# Tuning a minibinder against a bacterial endonuclease domain

The target is an endonuclease domain-containing protein from Alphaproteobacteria, and the sequence used here may represent just one domain of it.

Target sequence: MPIRKPHKRARNLRKTMPEAERRLWVRLRNRQLGDFRFRRQHSIGPYIADFACIEAMLVIECDGEQHGFDAFRAHDAKRDAFLESEGWTVLRFWNREIHDNMDGVLETIHDAARKSVLFLRSKPDESGDEN

The starting point is a 94-residue minibinder: MVKYSELSKEDKKLILRAAKLYVLWRGPVEVSGPDGKPVRATSLDEAARLFYEYVLKNREEVEKFLREVAEDPNASDNQREVARKFLKLLERLR

Predicted structure:
């Protein structure tokens, strides 16, 4: 069942928003980008990220070209500041970048994820586990 | 010394933010599993716990790192604040 939120209607000014997001998801899902797991519509505090990679605390946002309006810029800045204060790295891509330069978008995401991947776990640990 | 499980949720969140800061500065930590293959921490709580245990074994080194970040002009205000807050947490935990 395809679910579109009513506020996605404001994205009619950016008619490729749902398509750009879908195109990117097709490339991120199933660990196909560097074996990282991405999730769609992931909640972080009061916000819902378009995509998130928990393993690297990385948020990906797909944006239309409307960010020239001051009110939209202020809202995005507050959202980004919150996410960053919680430890998340936020990457934003214009819909046209996703459409026109998917390979560059994916390389940027992959680089950020590799730089941010949290600790790799090892086994076994006999002495440390006793406590 | 205070065990990770006894820490408040706020302290655990601060540890996680410090872990992310550490990885951004020093790169990912890779350890070998029993079959020689690296594994990733797959939950935020596990990453925070592993970092806390690392800090307990390497307190002086981590404190030096945090002081370097707190004074680094290339660090963001948030990154410097995380470093300063984590130094205060370590003082409380002695």
């Amino acid at each position: 069942m395809p679910i579109r939120k009513p506020h996605k209607r404001a994205r009619n000014l950016r008619k490729t928003m749902p398509e750009a997001e879908r195109r990117l998801w097709v490339r991120l899902r199933n660990r196909q980008l560097g074996d990282f797991r991405f999730r769609r519509q992931h909640s972080i505090g009061p916000y819902i990220a378009d995509f998130a990679c928990i393993e690297a605390m990385l948020v990906i946002e797909c944006d239309g070209e409307q960010h020239g309006f001051d009110a939209f810029r202020a809202h995005d800045a507050k959202r980004d500041a919150f996410l960053e204060s919680e430890g998340w790295t936020v990457l934003r891509f214009w819909n046209r970048e996703i459409h026109d330069n998917m390979d560059g978008v994916l390389e940027t995401i992959h680089d950020a994820a590799r730089k941010s991947v949290l600790f790799l776990r090892s086994k076994p640990d006999e002495s440390g586990d006793e406590n | 010394m205070v065990k990770y499980s006894e820490l408040s949720k706020e302290d655990k969140k601060l540890i996680l933010r410090a872990a992310k800061l550490y990885v951004l500065w020093r790169g990912p930590v890779e350890v070998s599993g029993p079959d020689g293959k690296p594994v990733r921490a797959t939950s935020l709580d596990e990453a925070a716990r592993l970092f806390y245990e690392y800090v307990l074994k390497n307190r002086e080194e981590v404190e030096k790192f945090l002081r370097e970040v707190a004074e680094d002009p290339n660090a963001s205000d948030n990154q410097r604040e995380v470093a300063r807050k984590f130094l205060k947490l370590l003082e409380r935990l002695r």

The site has two neighboring parts. One surrounds target I54 and M57 and extends to E84–T89. The other runs along target S116–R121, where a strand offers both backbone hydrogen bonds and the nonpolar side chains of L118, F119 and L120. The binder meets these mainly with its first two helices and the strand and loop between them.

All structures and binding effects described here are computed predictions, not laboratory measurements. Each design is made from the best one so far, called the parent, and compared with it.

## K13R/L24I/V39T

In the binder's first helix, K13 forms a salt bridge with target E86, and L24 grazes target K115 and S116. Loop residue V39 lies against target R121 and shares a backbone hydrogen bond with it.

Predicted affinity increases, and this design becomes the parent. I24 settles against target S116, T39 keeps valine's contacts, and binder R17 gains contact with target S85, although R13 only brushes E86. A closer helix fit may explain the gain, but no single change can be credited.

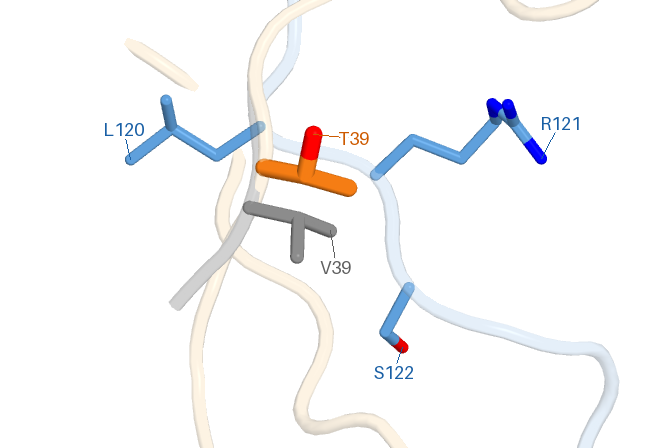
V39T beside target L120, R121 and S122, with the old side chain in gray, the new one in orange and target residues in blue. In every panel, a dashed line is a polar contact in that particular model; only those that persist from model to model count as bonds in the text.

## P34K/N78H

Binder P34 sits in a loop with no lasting target contact. N78, in the third helix, hydrogen-bonds to the backbone of target E84.

The pair is predicted to destabilize the complex severely, leaving no reliable binding pose. Histidine may not reproduce asparagine's hydrogen bond, or the loop may need proline's rigidity.

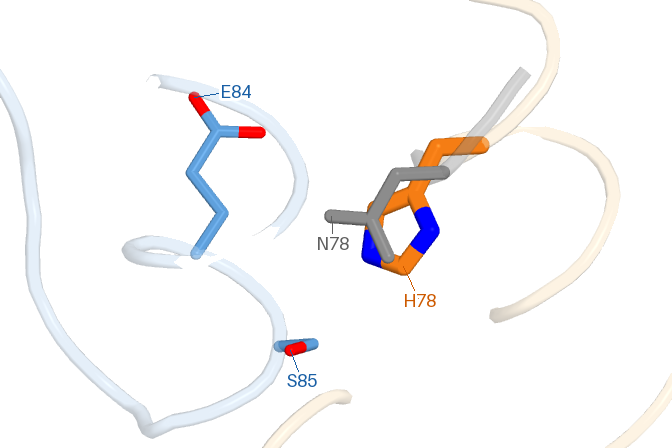
N78H near target E84 and S85.

## K37Y/A41L

Both changes fall in the binder's long loop. K37 skims target S122, while A41 makes a backbone hydrogen bond with target F119.

These changes are predicted to stabilize the complex, and both carry forward. L41 loses alanine's hydrogen bond but nestles against target I54, E55 and F119. Y37 rests on target D35 and pairs its backbone with R121. Binder V29 and G36 add backbone bonds to target L118 and R121, respectively, while binder R40 gives up some contacts. The larger side chains probably reseat the loop, burying more surface and extending the backbone pairing.

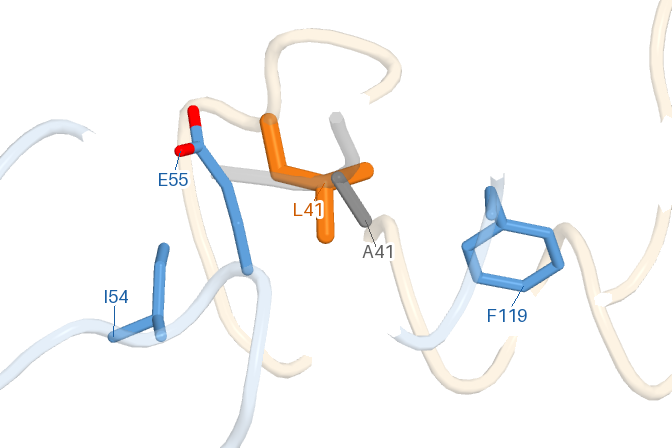
A41L with target I54, E55 and F119, the old binder overlaid on the new pose.

## P28M/R40Q/L44A

Binder P28 lies against target V117, F119 and L120. R40 forms a salt bridge with target D35, close to the like-charged R31, and L44 contacts target I54 and W88.

Predicted affinity drops sharply, and the model finds no convincing pose. Removing a rigid proline, a charge pair and much of a hydrophobic side chain could each contribute.

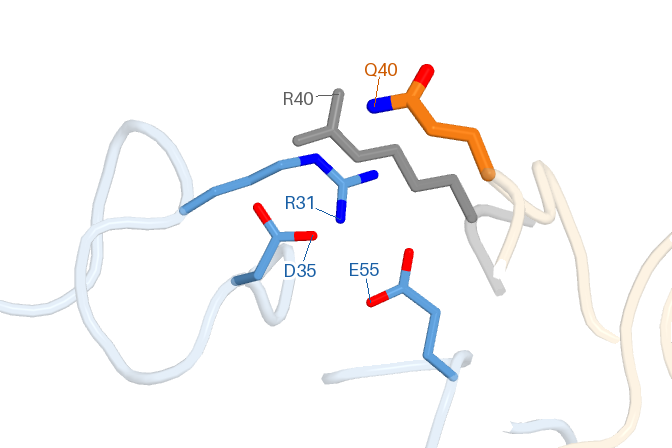
R40Q with target R31, D35 and E55, overlaid on the parent's pose.

## Y4F/E30K/T39V/E61K

Binder Y4 and E61 have no persistent target contacts. E30, on the strand, touches target S122. T39 now lies against target F119 and hydrogen-bonds to it through the backbone.

Predicted affinity rises, making this the new parent. The restored V39 keeps the backbone bond and touches both target F119 and R121. K30 stays on S122, K61 reaches target N131, and F4 remains uninvolved. Binder V31 trades target R121 for F119, which L41 leaves. Valine plausibly suits the aromatic ring better than polar threonine does, though its effect is not isolated.

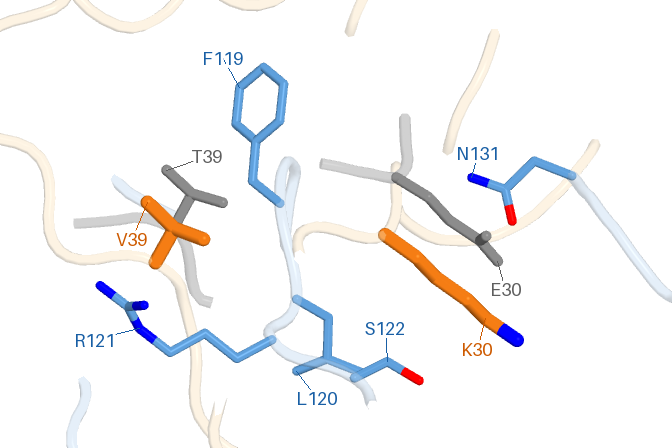
T39V and E30K with target F119–S122 and N131.

## R26F/V31A/P38D

Binder R26 only grazes target N131. V31 contacts target F119 and makes backbone hydrogen bonds with L120 and S122, while P38 rests on target D35 and F36.

A large loss of predicted affinity follows, with no dependable pose, so the parent stays. Alanine would cover less of F119, and aspartate would bring a negative charge next to target D35.

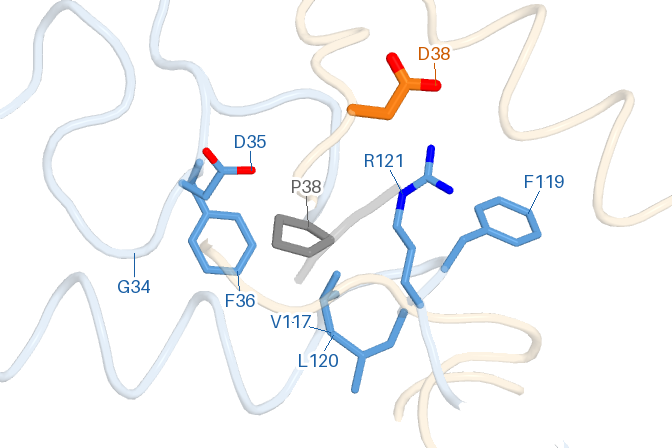
P38D near target D35, F36 and F119, placed on the parent's pose.

## A19M/K20G/P38L/L41Q

Binder A19 brushes target L118. K20 hydrogen-bonds to target T89 and the backbones of M57 and G87. P38 contacts target D35 and F36, and L41 lies against target I54 and E55, with a backbone hydrogen bond to E55.

The set is predicted to destabilize the complex greatly, and its placement becomes uncertain. Glycine cannot supply lysine's side-chain bonds and tends to loosen helices, making K20G a likely contributor.

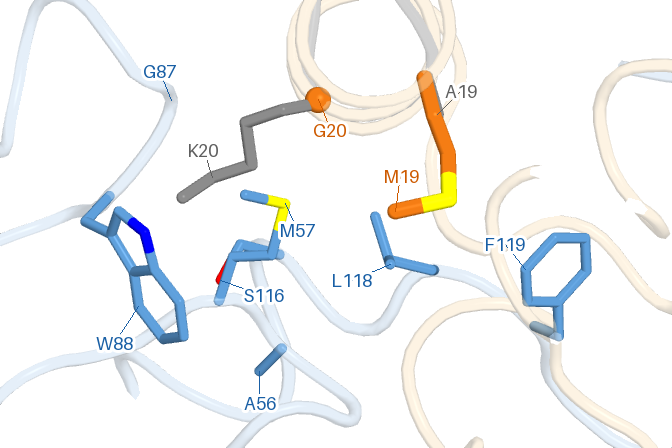
K20G and A19M with target M57, G87 and L118, on the parent's pose.

## V39F/L41K

Binder V39 sits against target F119 and R121, and L41 against target I54 and E55.

Predicted affinity falls steeply, with no credible pose. Phenylalanine may crowd the paired backbones. Lysine could in principle pair with E55, but it may be a poor substitute for leucine beside nonpolar I54.

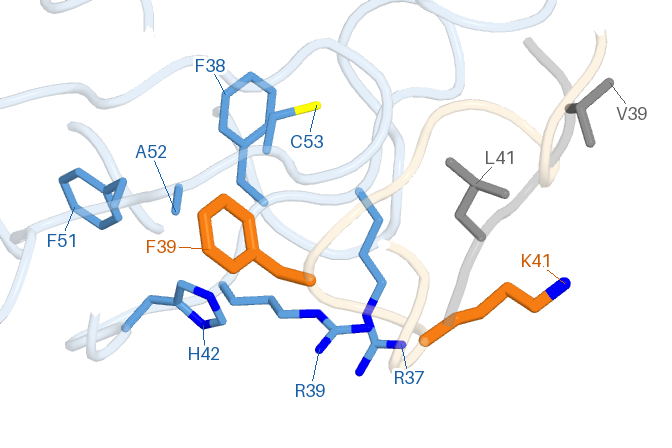
V39F and L41K with target R37, F38, R39 and F51, on the parent's pose.

## V23K/P28S

Binder V23 contacts target S116 and L118. P28, just before the binder's strand, contacts target V117 and L120.

Together the changes are predicted to destabilize the complex strongly, and no trustworthy pose emerges. Both put polar groups against a largely hydrophobic stretch, where shedding water would probably go unrewarded.

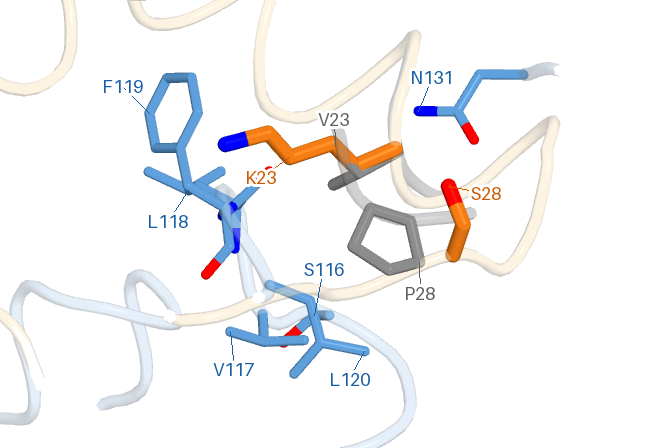
V23K and P28S along target S116–L120, on the parent's pose.

## S43F/A47L/F51M

These binder residues make only glancing contacts: S43 with target R39 and I54, A47 with L118 and F119, and F51 with F119.

Predicted affinity decreases greatly, and the binder has no well-defined placement. Light contact need not mean spare room: the larger residues at 43 and 47 may collide with the target or disturb the binder's own fold.

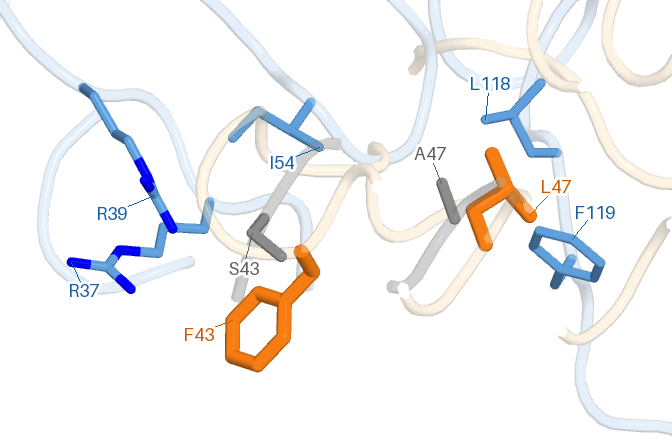
S43F and A47L near target R39, I54, L118 and F119, on the parent's pose.

## L16M/R26K/D35P/K61M

Binder L16 rests on target M57. R26 skims target N131, which K61 contacts more fully, and the binder's D35 brushes target R121–K123.

The result is a steep decline in predicted affinity, without a reliable pose. The old contacts offer no clear explanation, though proline could distort the loop that pairs with the target strand.

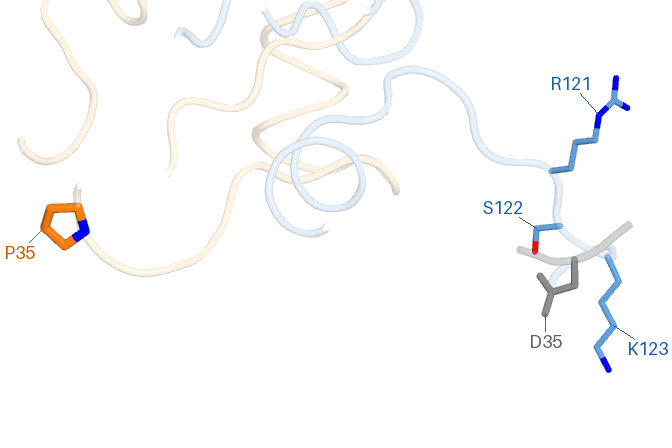
Binder D35P beside target R121, S122 and K123, on the parent's pose.

## G33W/P34E/Y54T

Binder G33 shares a backbone hydrogen bond with target S122. P34 now touches target R121, and Y54 grazes target N131.

This combination is predicted to destabilize the complex substantially, leaving the pose unresolved. Glycine and proline often shape tight turns, so replacing both may misalign the loop, even though glutamate could complement R121.

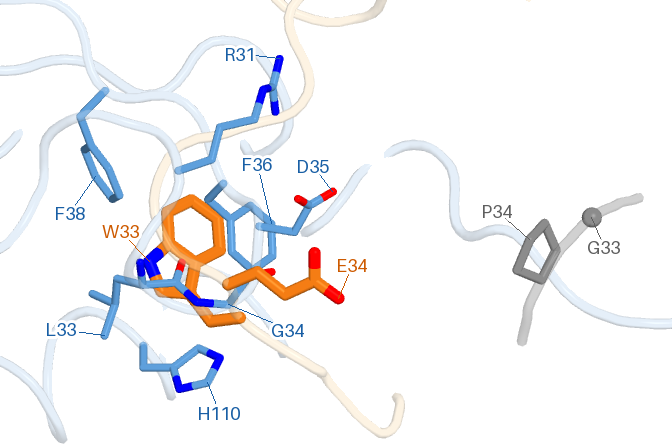
G33W and P34E with target R31, L33, D35 and F36, on the parent's pose.

## K30L/L50I

Binder K30 contacts target S122, and L50, in the second helix, contacts target F119.

Predicted affinity decreases, and the parent is kept. I50 still meets F119, but L30 only skims target L120, S122 and E130. Binder V31, P38 and L41 gain contacts, while K20 loses its bond to target G87, and both K20 and I24 lose touch with target S116. A shift that loosens the first helix may outweigh the gains.

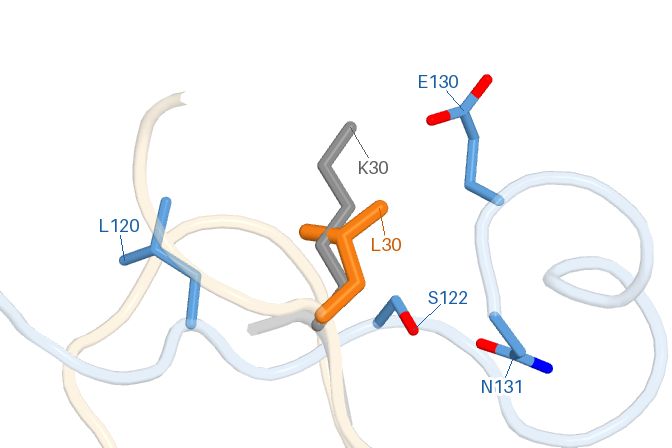
K30L with target L120, S122, E130 and N131.

## R17N/Y22F/P28N

Binder R17 hydrogen-bonds to the backbone of target S85 and lies against E86. Y22 brushes target N131, and P28 contacts target V117 and L120.

Predicted affinity is far lower, and no pose can be assigned with confidence. Asparagine may be too short to replace R17. At 28, it lacks proline's constraining ring, as did the methionine and serine tried earlier.

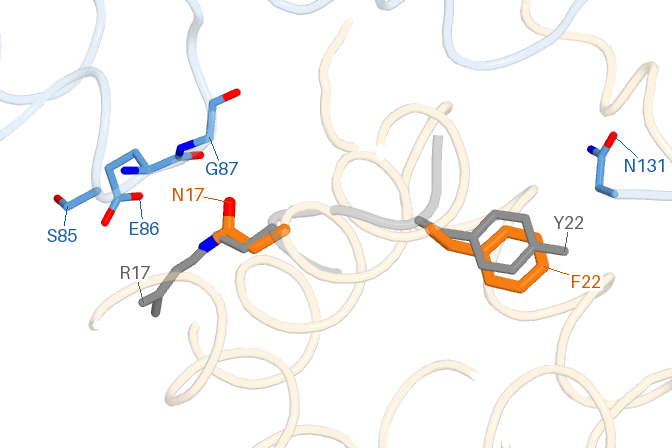
R17N and Y22F with target S85–G87 and N131, on the parent's pose.

## Y22I/V31R/L41F

Binder Y22 lies at the fringe near target N131, V31 against target F119, and L41 against target I54 and E55.

The trio is predicted to destabilize the complex markedly, with no settled pose. Long, charged arginine, like small alanine before it, may fail to match valine's fit on F119. Phenylalanine stays hydrophobic at 41 but could be too bulky.

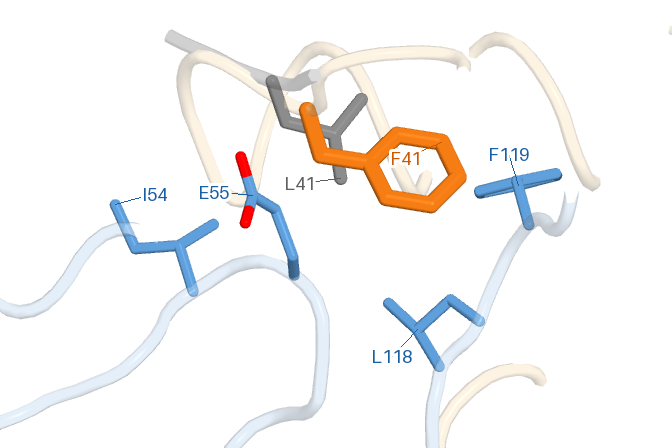
L41F with target I54, E55, L118 and F119, on the parent's pose.

## A19D/Y22H/L41Y

Binder A19 and Y22 lightly touch target L118 and N131, respectively, while L41 contacts target I54 and E55.

Again predicted affinity decreases sharply, and the pose is uncertain. Aspartate would place a charge beside hydrophobic L118, and tyrosine may be as awkward a shape at 41 as phenylalanine.

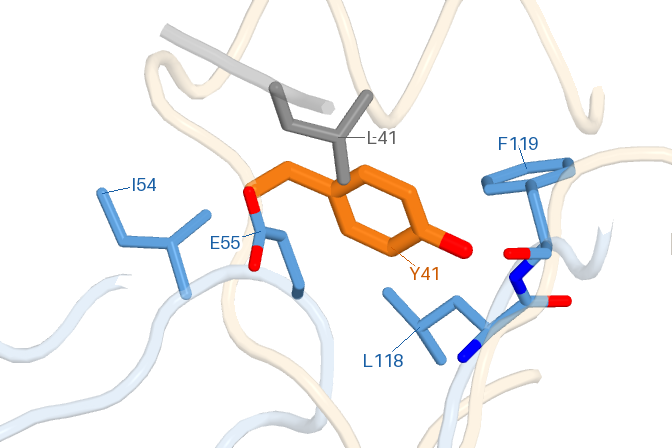
L41Y with target I54, E55, L118 and F119, on the parent's pose.

## What the predictions favor

The best design is the parent produced by Y4F/E30K/T39V/E61K. Relative to the start it carries Y4F/K13R/L24I/E30K/K37Y/A41L/E61K, with much higher predicted affinity and a confidently modelled interface.

Final sequence: MVKFSELSKEDKRLILRAAKLYVIWRGPVKVSGPDGYPVRLTSLDEAARLFYEYVLKNREKVEKFLREVAEDPNASDNQREVARKFLKLLERLR

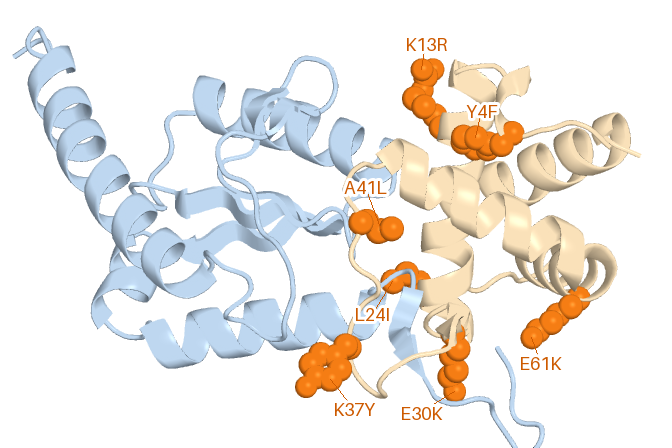
The whole final complex, with the target in pale blue, the binder in pale orange and side chains that differ from the start as orange spheres.

Because changes came in groups, preferences at single positions are inferences. The predictions favor backbone pairing with target L118–S122 through binder V29, V31, G33, G36, Y37 and V39. Around it, they favor compact nonpolar side chains: V23 on target L118, P28 on V117 and L120, and V29, V31, V39 and L50 on F119. Leucines at binder 16, 41 and 44 cover the patch around target I54 and M57.

Long, positively charged side chains suit the polar borders. Binder R13 pairs with target E86, R17 bonds to the S85 backbone, K20 bonds to T89 and nearby backbone, and R40 pairs with target D35.

The predictions argue against replacing the binder's G33 or its prolines at 28, 34 and 38, adding bulk at 39, 43 or 47, and putting charges against the target's hydrophobic strand. At 41 they favor leucine over smaller, polar or aromatic alternatives.